Fitting a helical minibinder to the strands of an OsmC family peroxiredoxin

An exposed beta sheet poses an awkward chemical problem for a binder. The site considered here, on an OsmC family peroxiredoxin from Actinomycetota, presents hydroxyl groups and charged side chains with only a little hydrocarbon among them. Water already satisfies those polar groups, so a binder that covers them has to offer something in return.

The target sequence is: MAATATARWEGSLDDGSGTMSTATGLSGAFSKASRFADGAGTNPEELIGAAHAGCFSMYLSLLLSKNGTPPNSIETTAKVSIQVGDSGPTIDKISLSTVVDVDLPAEDINGFAEQAKTDCPVSKALASVESVKLTVTKG

The starting minibinder, 81 residues long, is: SEYERRLRELQAMGRELAEGGPDAELADEMLKRIFKLRRDVLASGLSEAERQRLLRAIARVMDRNVDRIEEANEAARAAAQ

A model of the two together, with the target as the first chain:
């Protein structure tokens, strides 16, 4: 199984701009300013964040469901940080924050959420990110 | 608007969290309200431009506060051990 995404960039890094899109109709404009400053638009880190938050939520739902306690809802935000150093830009931190509405004590939710952080496919794909942190709140 | 009032309340909660040190109850409540406000804006009858403006503002509140929320959550989990 595969999914397709496309990007088009026009011009120089400093003066140019681009668009990112998916086969299913998500799209967004991006630029140097939207990635490295406060310019309007999206950026690659935001899409990585969306993918990670989505994958994490789906995997957590799987774990909770296999436990016999399917969730009413899971809401997750991912903050993806990029640092520009001497060797160039690096994505070096992701902070996942999740609110989980499920009929379980918070301690049990924490355990399943930590497992999802470790085991979801996007987490595995992002294994080179130096720091991935998780905040879990029972909804 | 009602959404802007709730956004200002979240900003005030963020300042309280910054000034008072780790506070797990405040951090948990803030996180829940951030998600609730986002959900309500998405479900609103606002124009697309107004929804996007509010969603970006909510995201900025989250971005400014995520480290302190994380710190408070970690401190509460460590104390429960």
């Amino acid at each position: 199984m595969a999914a397709t995404a496309t990007a088009r960039w026009e011009g120089s890094l400093d003066d140019g701009s681009g668009t990112m899109s998916t086969a299913t109709g998500l799209s967004g404009a991006f630029s140097k300013a939207s990635r490295f400053a406060d310019g309007a638009g999206t950026n690659p880190e935001e899409l990585i964040g969306a993918a990670h938050a989505g994958c994490f939520s789906m995997y957590l739902s799987l774990l909770l469901s296999k436990n016999g306690t399917p969730p009413n809802s899971i809401e997750t935000t991912a903050k993806v940080s990029i640092q520009v150093g001497d060797s160039g830009p690096t994505i070096d931190k992701i902070s996942l924050s999740t609110v989980v509405d499920v009929d379980l004590p918070a301690e049990d939710i924490n355990g399943f959420a930590e497992q999802a952080k470790t085991d979801c496919p996007v987490s595995k794909a992002l294994a080179s990110v130096e720091s991935v942190k998780l905040t879990v709140t029972k909804g | 608007s009602e959404y802007e009032r709730r956004l200002r309340e979240l900003q005030a909660m963020g300042r309280e969290l910054a000034e008072g040190g780790p506070d797990a109850e405040l951090a948990d409540e803030m996180l829940k309200r951030i998600f609730k406000l986002r959900r309500d804006v998405l479900a609103s009858g606002l124009s697309e431009a107004e929804r996007q403006r509010l969603l970006r503002a909510i995201a900025r509140v989250m971005d400014r506060n995520v480290d302190r929320i994380e710190e408070a959550n970690e401190a509460a989990r460590a104390a429960a051990q």

Every structure and every effect on binding described here comes from computation, not from experiment.

The binder meets the target with two helices. On helix 2, D28 hydrogen-bonds to target T137, L31 rests on target S97 and V99, and K32 lies against target V99 and T137. Binder F35 covers target E75, T76, T77 and V99, and R39 forms a salt bridge with target E75. On helix 3, D63 and V66 meet target K79, D67 pairs with target K93, and E70 leans on target K133. Binder N73 touches target T135 and hydrogen-bonds to the backbone of target V136, while R77 reaches target N110.

All swaps are in the binder. Each mutant is made from, and compared with, the best design so far, which we call the reference.

Predicted engagement of the target by the D67W mutant wanes. The aspartate forms a salt bridge with target K93, and a bulky, neutral indole cannot supply that charge. Losing the pair is a likely cause, although the mutant cannot be placed reliably on the target.

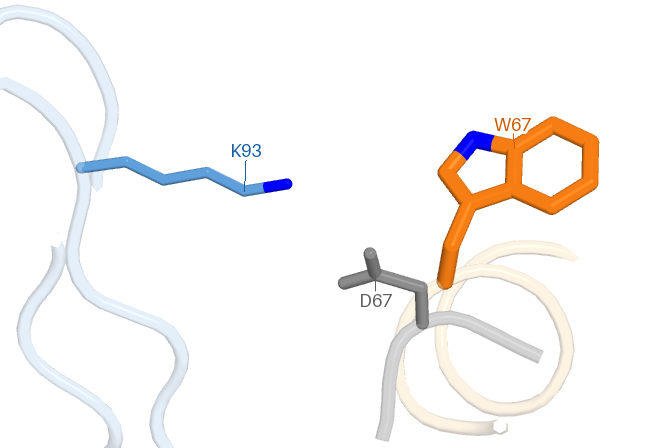
Swap D67W beside target K93, with the old side chain in gray, the new one in orange and the target in blue. These views use one predicted model apiece and draw its polar contacts as dashes; a bond that most other predictions lack is treated as absent in the text.

The binder is next altered by F35R, and its modelled grip loosens greatly. The phenylalanine lies across target E75, T76, T77 and V99. Arginine might seem a natural partner for that glutamate, but no trustworthy complex emerges. Perhaps a long, charged side chain is too costly to bury here.

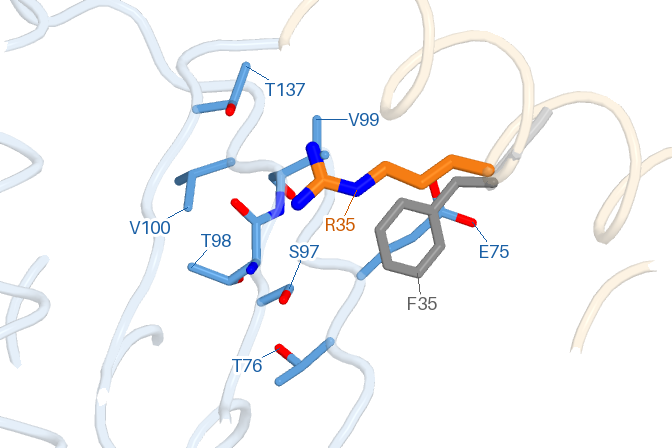
F35R, laid onto the earlier design's pose, near target E75, T76, S97 and V99.

As a result of F35N/N73H, predicted affinity is gained. The smaller N35 touches only target E75. H73 keeps the contact with target T135 and the hydrogen bond to the V136 backbone, and adds one to target T137. Elsewhere, binder M62 settles against target T77, and binder K32 leaves target T137 for G139 and the backbone of K138. Neither swap can be credited alone, and both pass into the new reference.

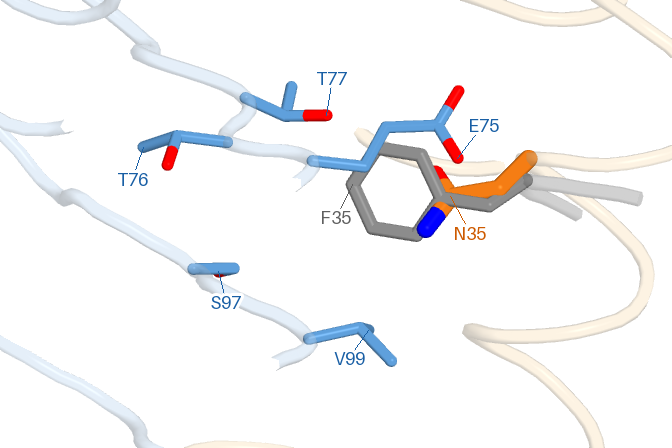
The F35N swap among target E75, T76, T77, S97 and V99.

For L37N, the computed verdict is a roughly equivalent binder. Neither leucine nor asparagine keeps up any contact with the target from this helix 2 position, which probably explains the indifference. The reference retains leucine.

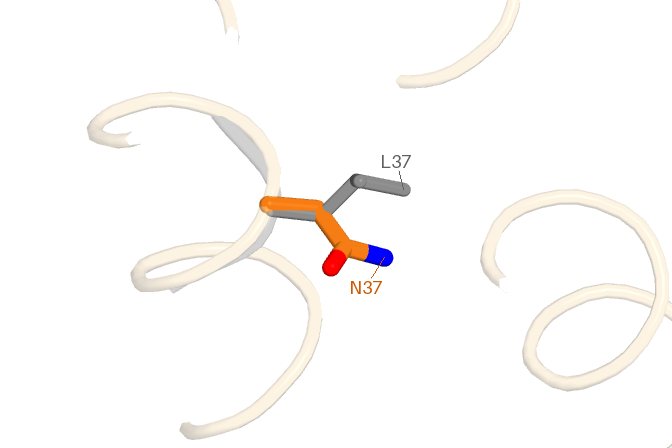
The L37N swap, with no target residue close enough to draw.

Carrying R38F/H73G, the binder is predicted to bind far worse than the reference, and its placement becomes uncertain. R38 only grazes target E75 and T77, whereas H73 engages target T135, V136 and T137. Glycine removes that side chain and tends to weaken helices, while phenylalanine removes a positive charge near the target glutamate. Either could be responsible.

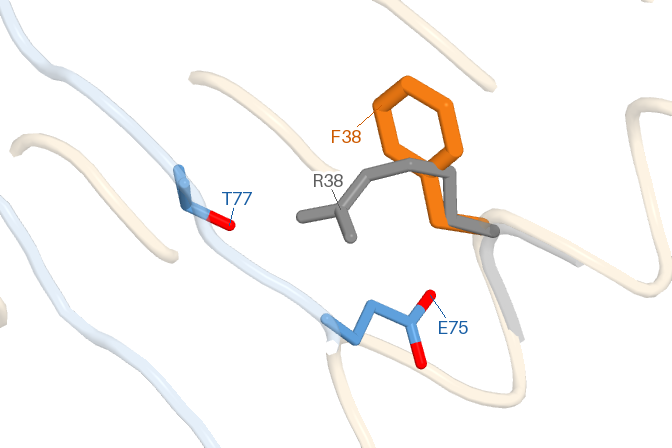
R38F, overlaid on the earlier design's pose, beside target E75 and T77.

The D63W mutant is classed as strongly affinity-reducing in the model. The aspartate on helix 3 lies against target K79, placing a small acid beside a base. Tryptophan gives no dependable arrangement to inspect, but lost charge complementarity and crowding are both plausible causes.

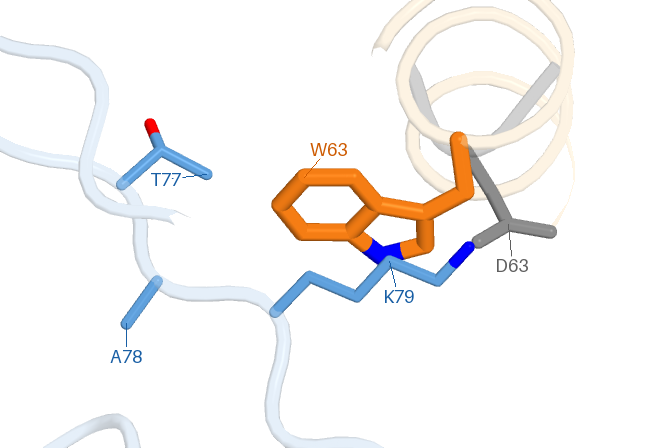
The D63W swap next to target T77, A78 and K79.

With N35H, predicted engagement of the target weakens. Histidine keeps the asparagine's contact with target E75, reaches target V99 and hydrogen-bonds to target T77. Binder K32 also regains target T137, and binder I69 meets target T135. These additions do not explain the decline, and they warn us that a busier interface need not be a better one. N35 stays.

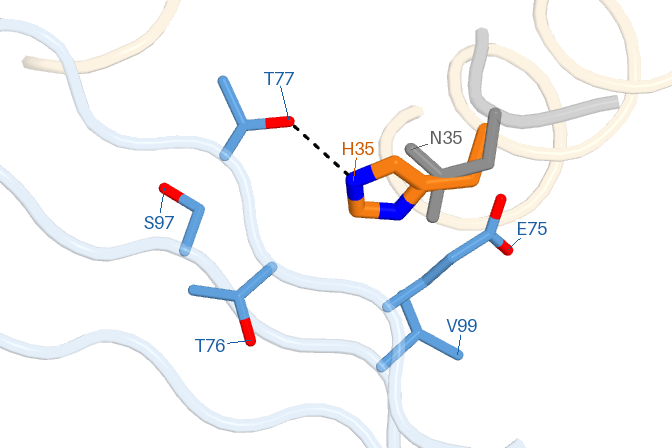
The N35H swap with target E75, T76, T77, S97 and V99.

Altering the binder by K32V loosens its predicted grip. The lysine stretches along target V99 and G139 and hydrogen-bonds to the backbone of target K138, while valine merely brushes V99. The short, branched side chain seems to lack the reach needed from this point on helix 2.

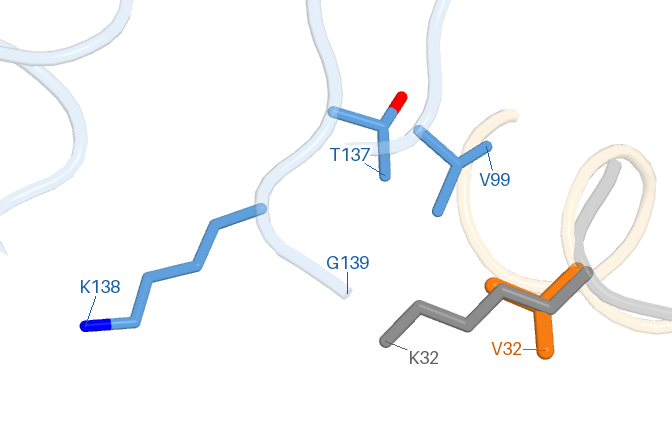
The K32V swap facing target V99, T137, K138 and G139.

Through K32G/R39Y/E70R, a great deal of predicted affinity is lost, and the model settles on no clear binding mode. The swaps remove the lysine that reaches target V99, the arginine that pairs with target E75, and the glutamate that hydrogen-bonds to target S95. R70 would also bring a positive charge near target K133. We cannot apportion the damage among them.

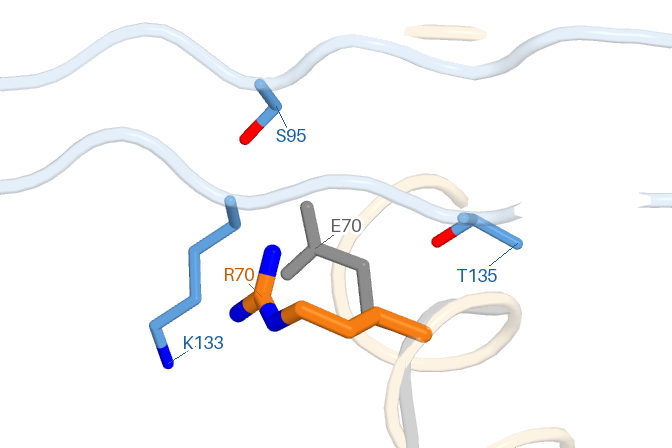
E70R, superimposed on the earlier design's pose, near target S95, K133 and T135.

The computed verdict on D28E/E70D is a severely impaired binder, with no reliable docked geometry. In the reference, D28 hydrogen-bonds to target T137, and E70 bonds to target S95 while resting against K133. Both swaps preserve charge, but one adds a methylene and the other removes one. Side-chain length may therefore matter, as may aspartate's poorer fit in a helix.

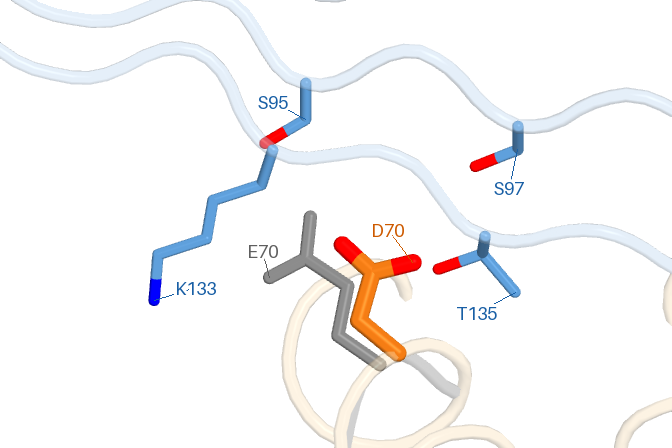
E70D, laid onto the earlier design's pose, with target S95, S97, K133 and T135.

Carrying N35I/R38D, the binder is expected to bind much more weakly than the reference. N35 touches target E75, and R38 sits at the fringe of target E75 and T77. The mutant's contacts are unresolved, but aspartate could repel the target glutamate, and branched isoleucine may fit poorly in place of the amide.

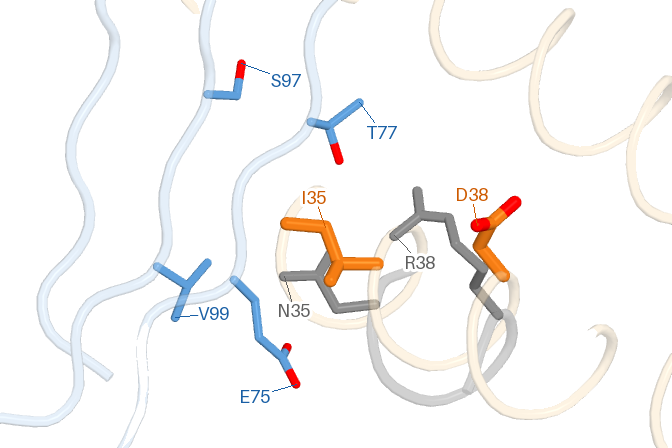
The N35I and R38D swaps near target E75, T77, S97 and V99.

The model classes D28S/K32E/D63Q as sharply affinity-reducing and cannot place it convincingly. The original residues meet the target at T137, around V99 and K138, and at K79, respectively. Reversing the charge at position 32 would forfeit the lysine's hydrogen-bond donor, and glutamine at 63 would weaken attraction to target K79, though neither effect is isolated.

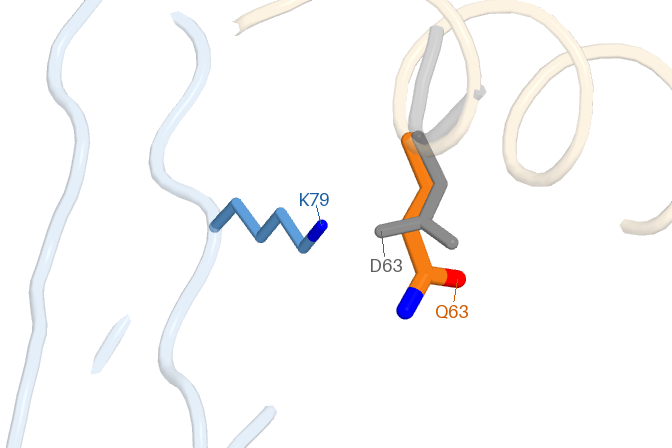
D63Q, overlaid on the earlier design's pose, beside target K79.

Predicted engagement by the D28G mutant persists about unchanged. The aspartate's hydrogen bond to target T137 disappears, and glycine makes only glancing contact there. That bond apparently contributes little overall, as is common where water can substitute. The reference keeps D28.

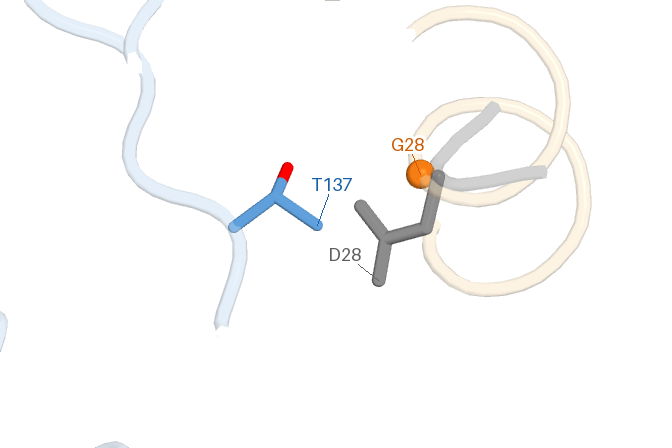
The D28G swap next to target T137.

When the binder is altered by M30L/K32I/L37N, its modelled grip tightens. I32 gives up the lysine's contacts with target K138 and G139 and lies against target V99 and T137, while binder I69 gains contact with target T135. Positions 30 and 37 have no lasting target contact before or after. Isoleucine, a carbon longer than valine, may reach a nonpolar patch that valine misses. L37N alone is neutral in the model, but an indirect contribution from M30L remains possible. All three swaps enter the reference.

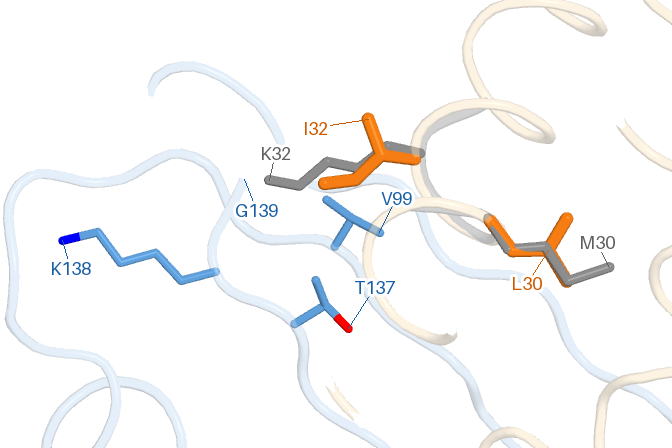
The K32I and M30L swaps, with target V99, T137, K138 and G139.

As a result of D28G/I32V/N35V, predicted affinity falls steeply, leaving no credible bound structure. The replaced residues run along helix 2 and contact target T137, V99 and E75. D28G is tolerated alone in the previous reference, so suspicion falls on the shorter reach at 32 and the branching at 35. Glycine and two valines together may also destabilize the helix.

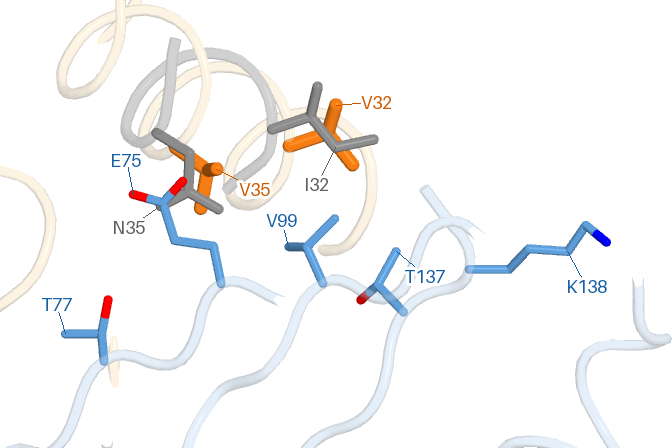
The I32V and N35V swaps near target E75, T77, V99, T137 and K138.

For M62Y, the computed verdict is an improved binder. Methionine on helix 3 simply rests on target T77. Tyrosine covers target T77 and S97, and hydrogen-bonds to both the T77 backbone and S97. Binder E70 also gains contact with target T135, while binder V66 loses target K79. A ring tipped with a hydroxyl plausibly suits this sheet because it covers surface while giving polar groups a partner. Y62 is carried forward.

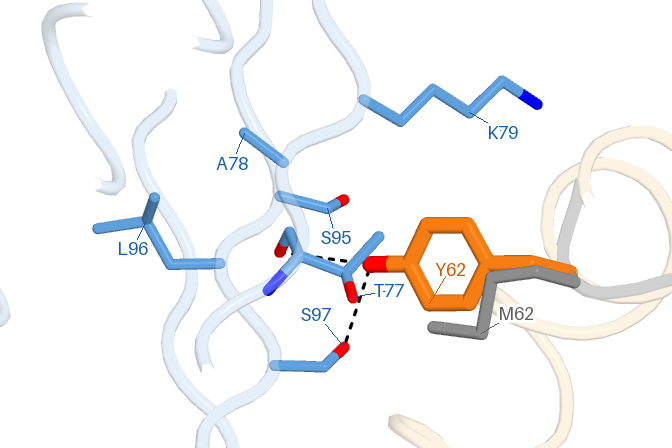
The M62Y swap against target T77, A78, K79, S95, L96 and S97.

Carrying R39Q/D67R/E74M, the binder is predicted to bind far worse than the reference. R39, D67 and E74 form salt bridges with target E75, K93 and K133, respectively. None of the replacements can keep its pairing, and R67 would face a like charge. No well-defined complex results, probably because the charge match is dismantled.

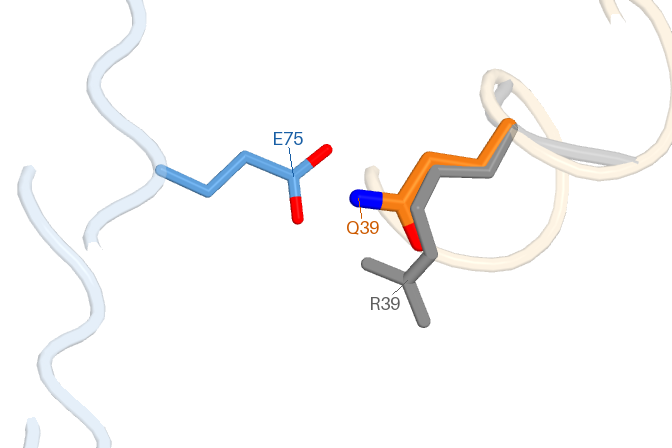
R39Q, superimposed on the earlier design's pose, beside target E75.

The best design overall is thus M30L/K32I/F35N/L37N/M62Y/N73H, which is predicted to bind far better than the start.

Its sequence is: SEYERRLRELQAMGRELAEGGPDAELADELLIRINKNRRDVLASGLSEAERQRLLRAIARVYDRNVDRIEEAHEAARAAAQ

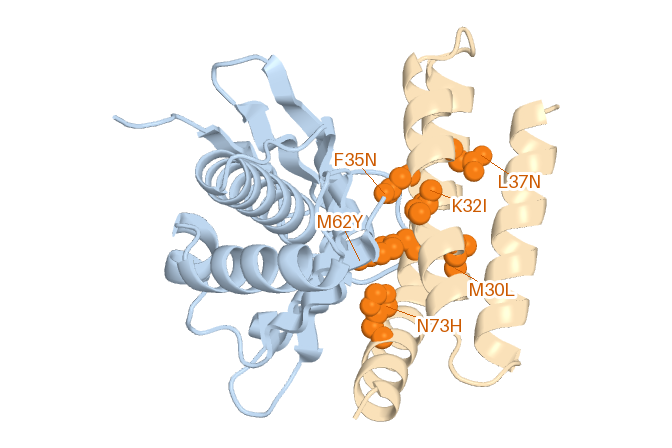
The whole final complex, with the target in pale blue, the binder in pale orange and the side chains that differ from the start as orange spheres.

What does this target want from a binder? At the centre, the predictions favor nonpolar side chains with enough reach: binder L31 and I32 around target V99, and tyrosine at 62 spanning target T77 and S97. The tyrosine is the only gain traced to a single swap. They also favor a small amide at 35 and histidine at 73, which arrive as a pair. In the final model, H73 and I69 both lie against target T135, although the histidine's earlier hydrogen bonds are no longer seen.

Around that centre, the predictions favor complementary charges: arginines at binder 38 and 39 for target E75, aspartates at 63 and 67 for target K79 and K93, glutamate at 70 for target K93 and S95, and glutamate at 74 for target K133. They argue against tryptophan at 63 or 67, valine at 32, and arginine or histidine at 35. Less directly, since the evidence comes from combined swaps, they discourage beta-branched residues at 35, glycine at 73, a shorter acid at 70, and neutralizing or reversing the paired charges.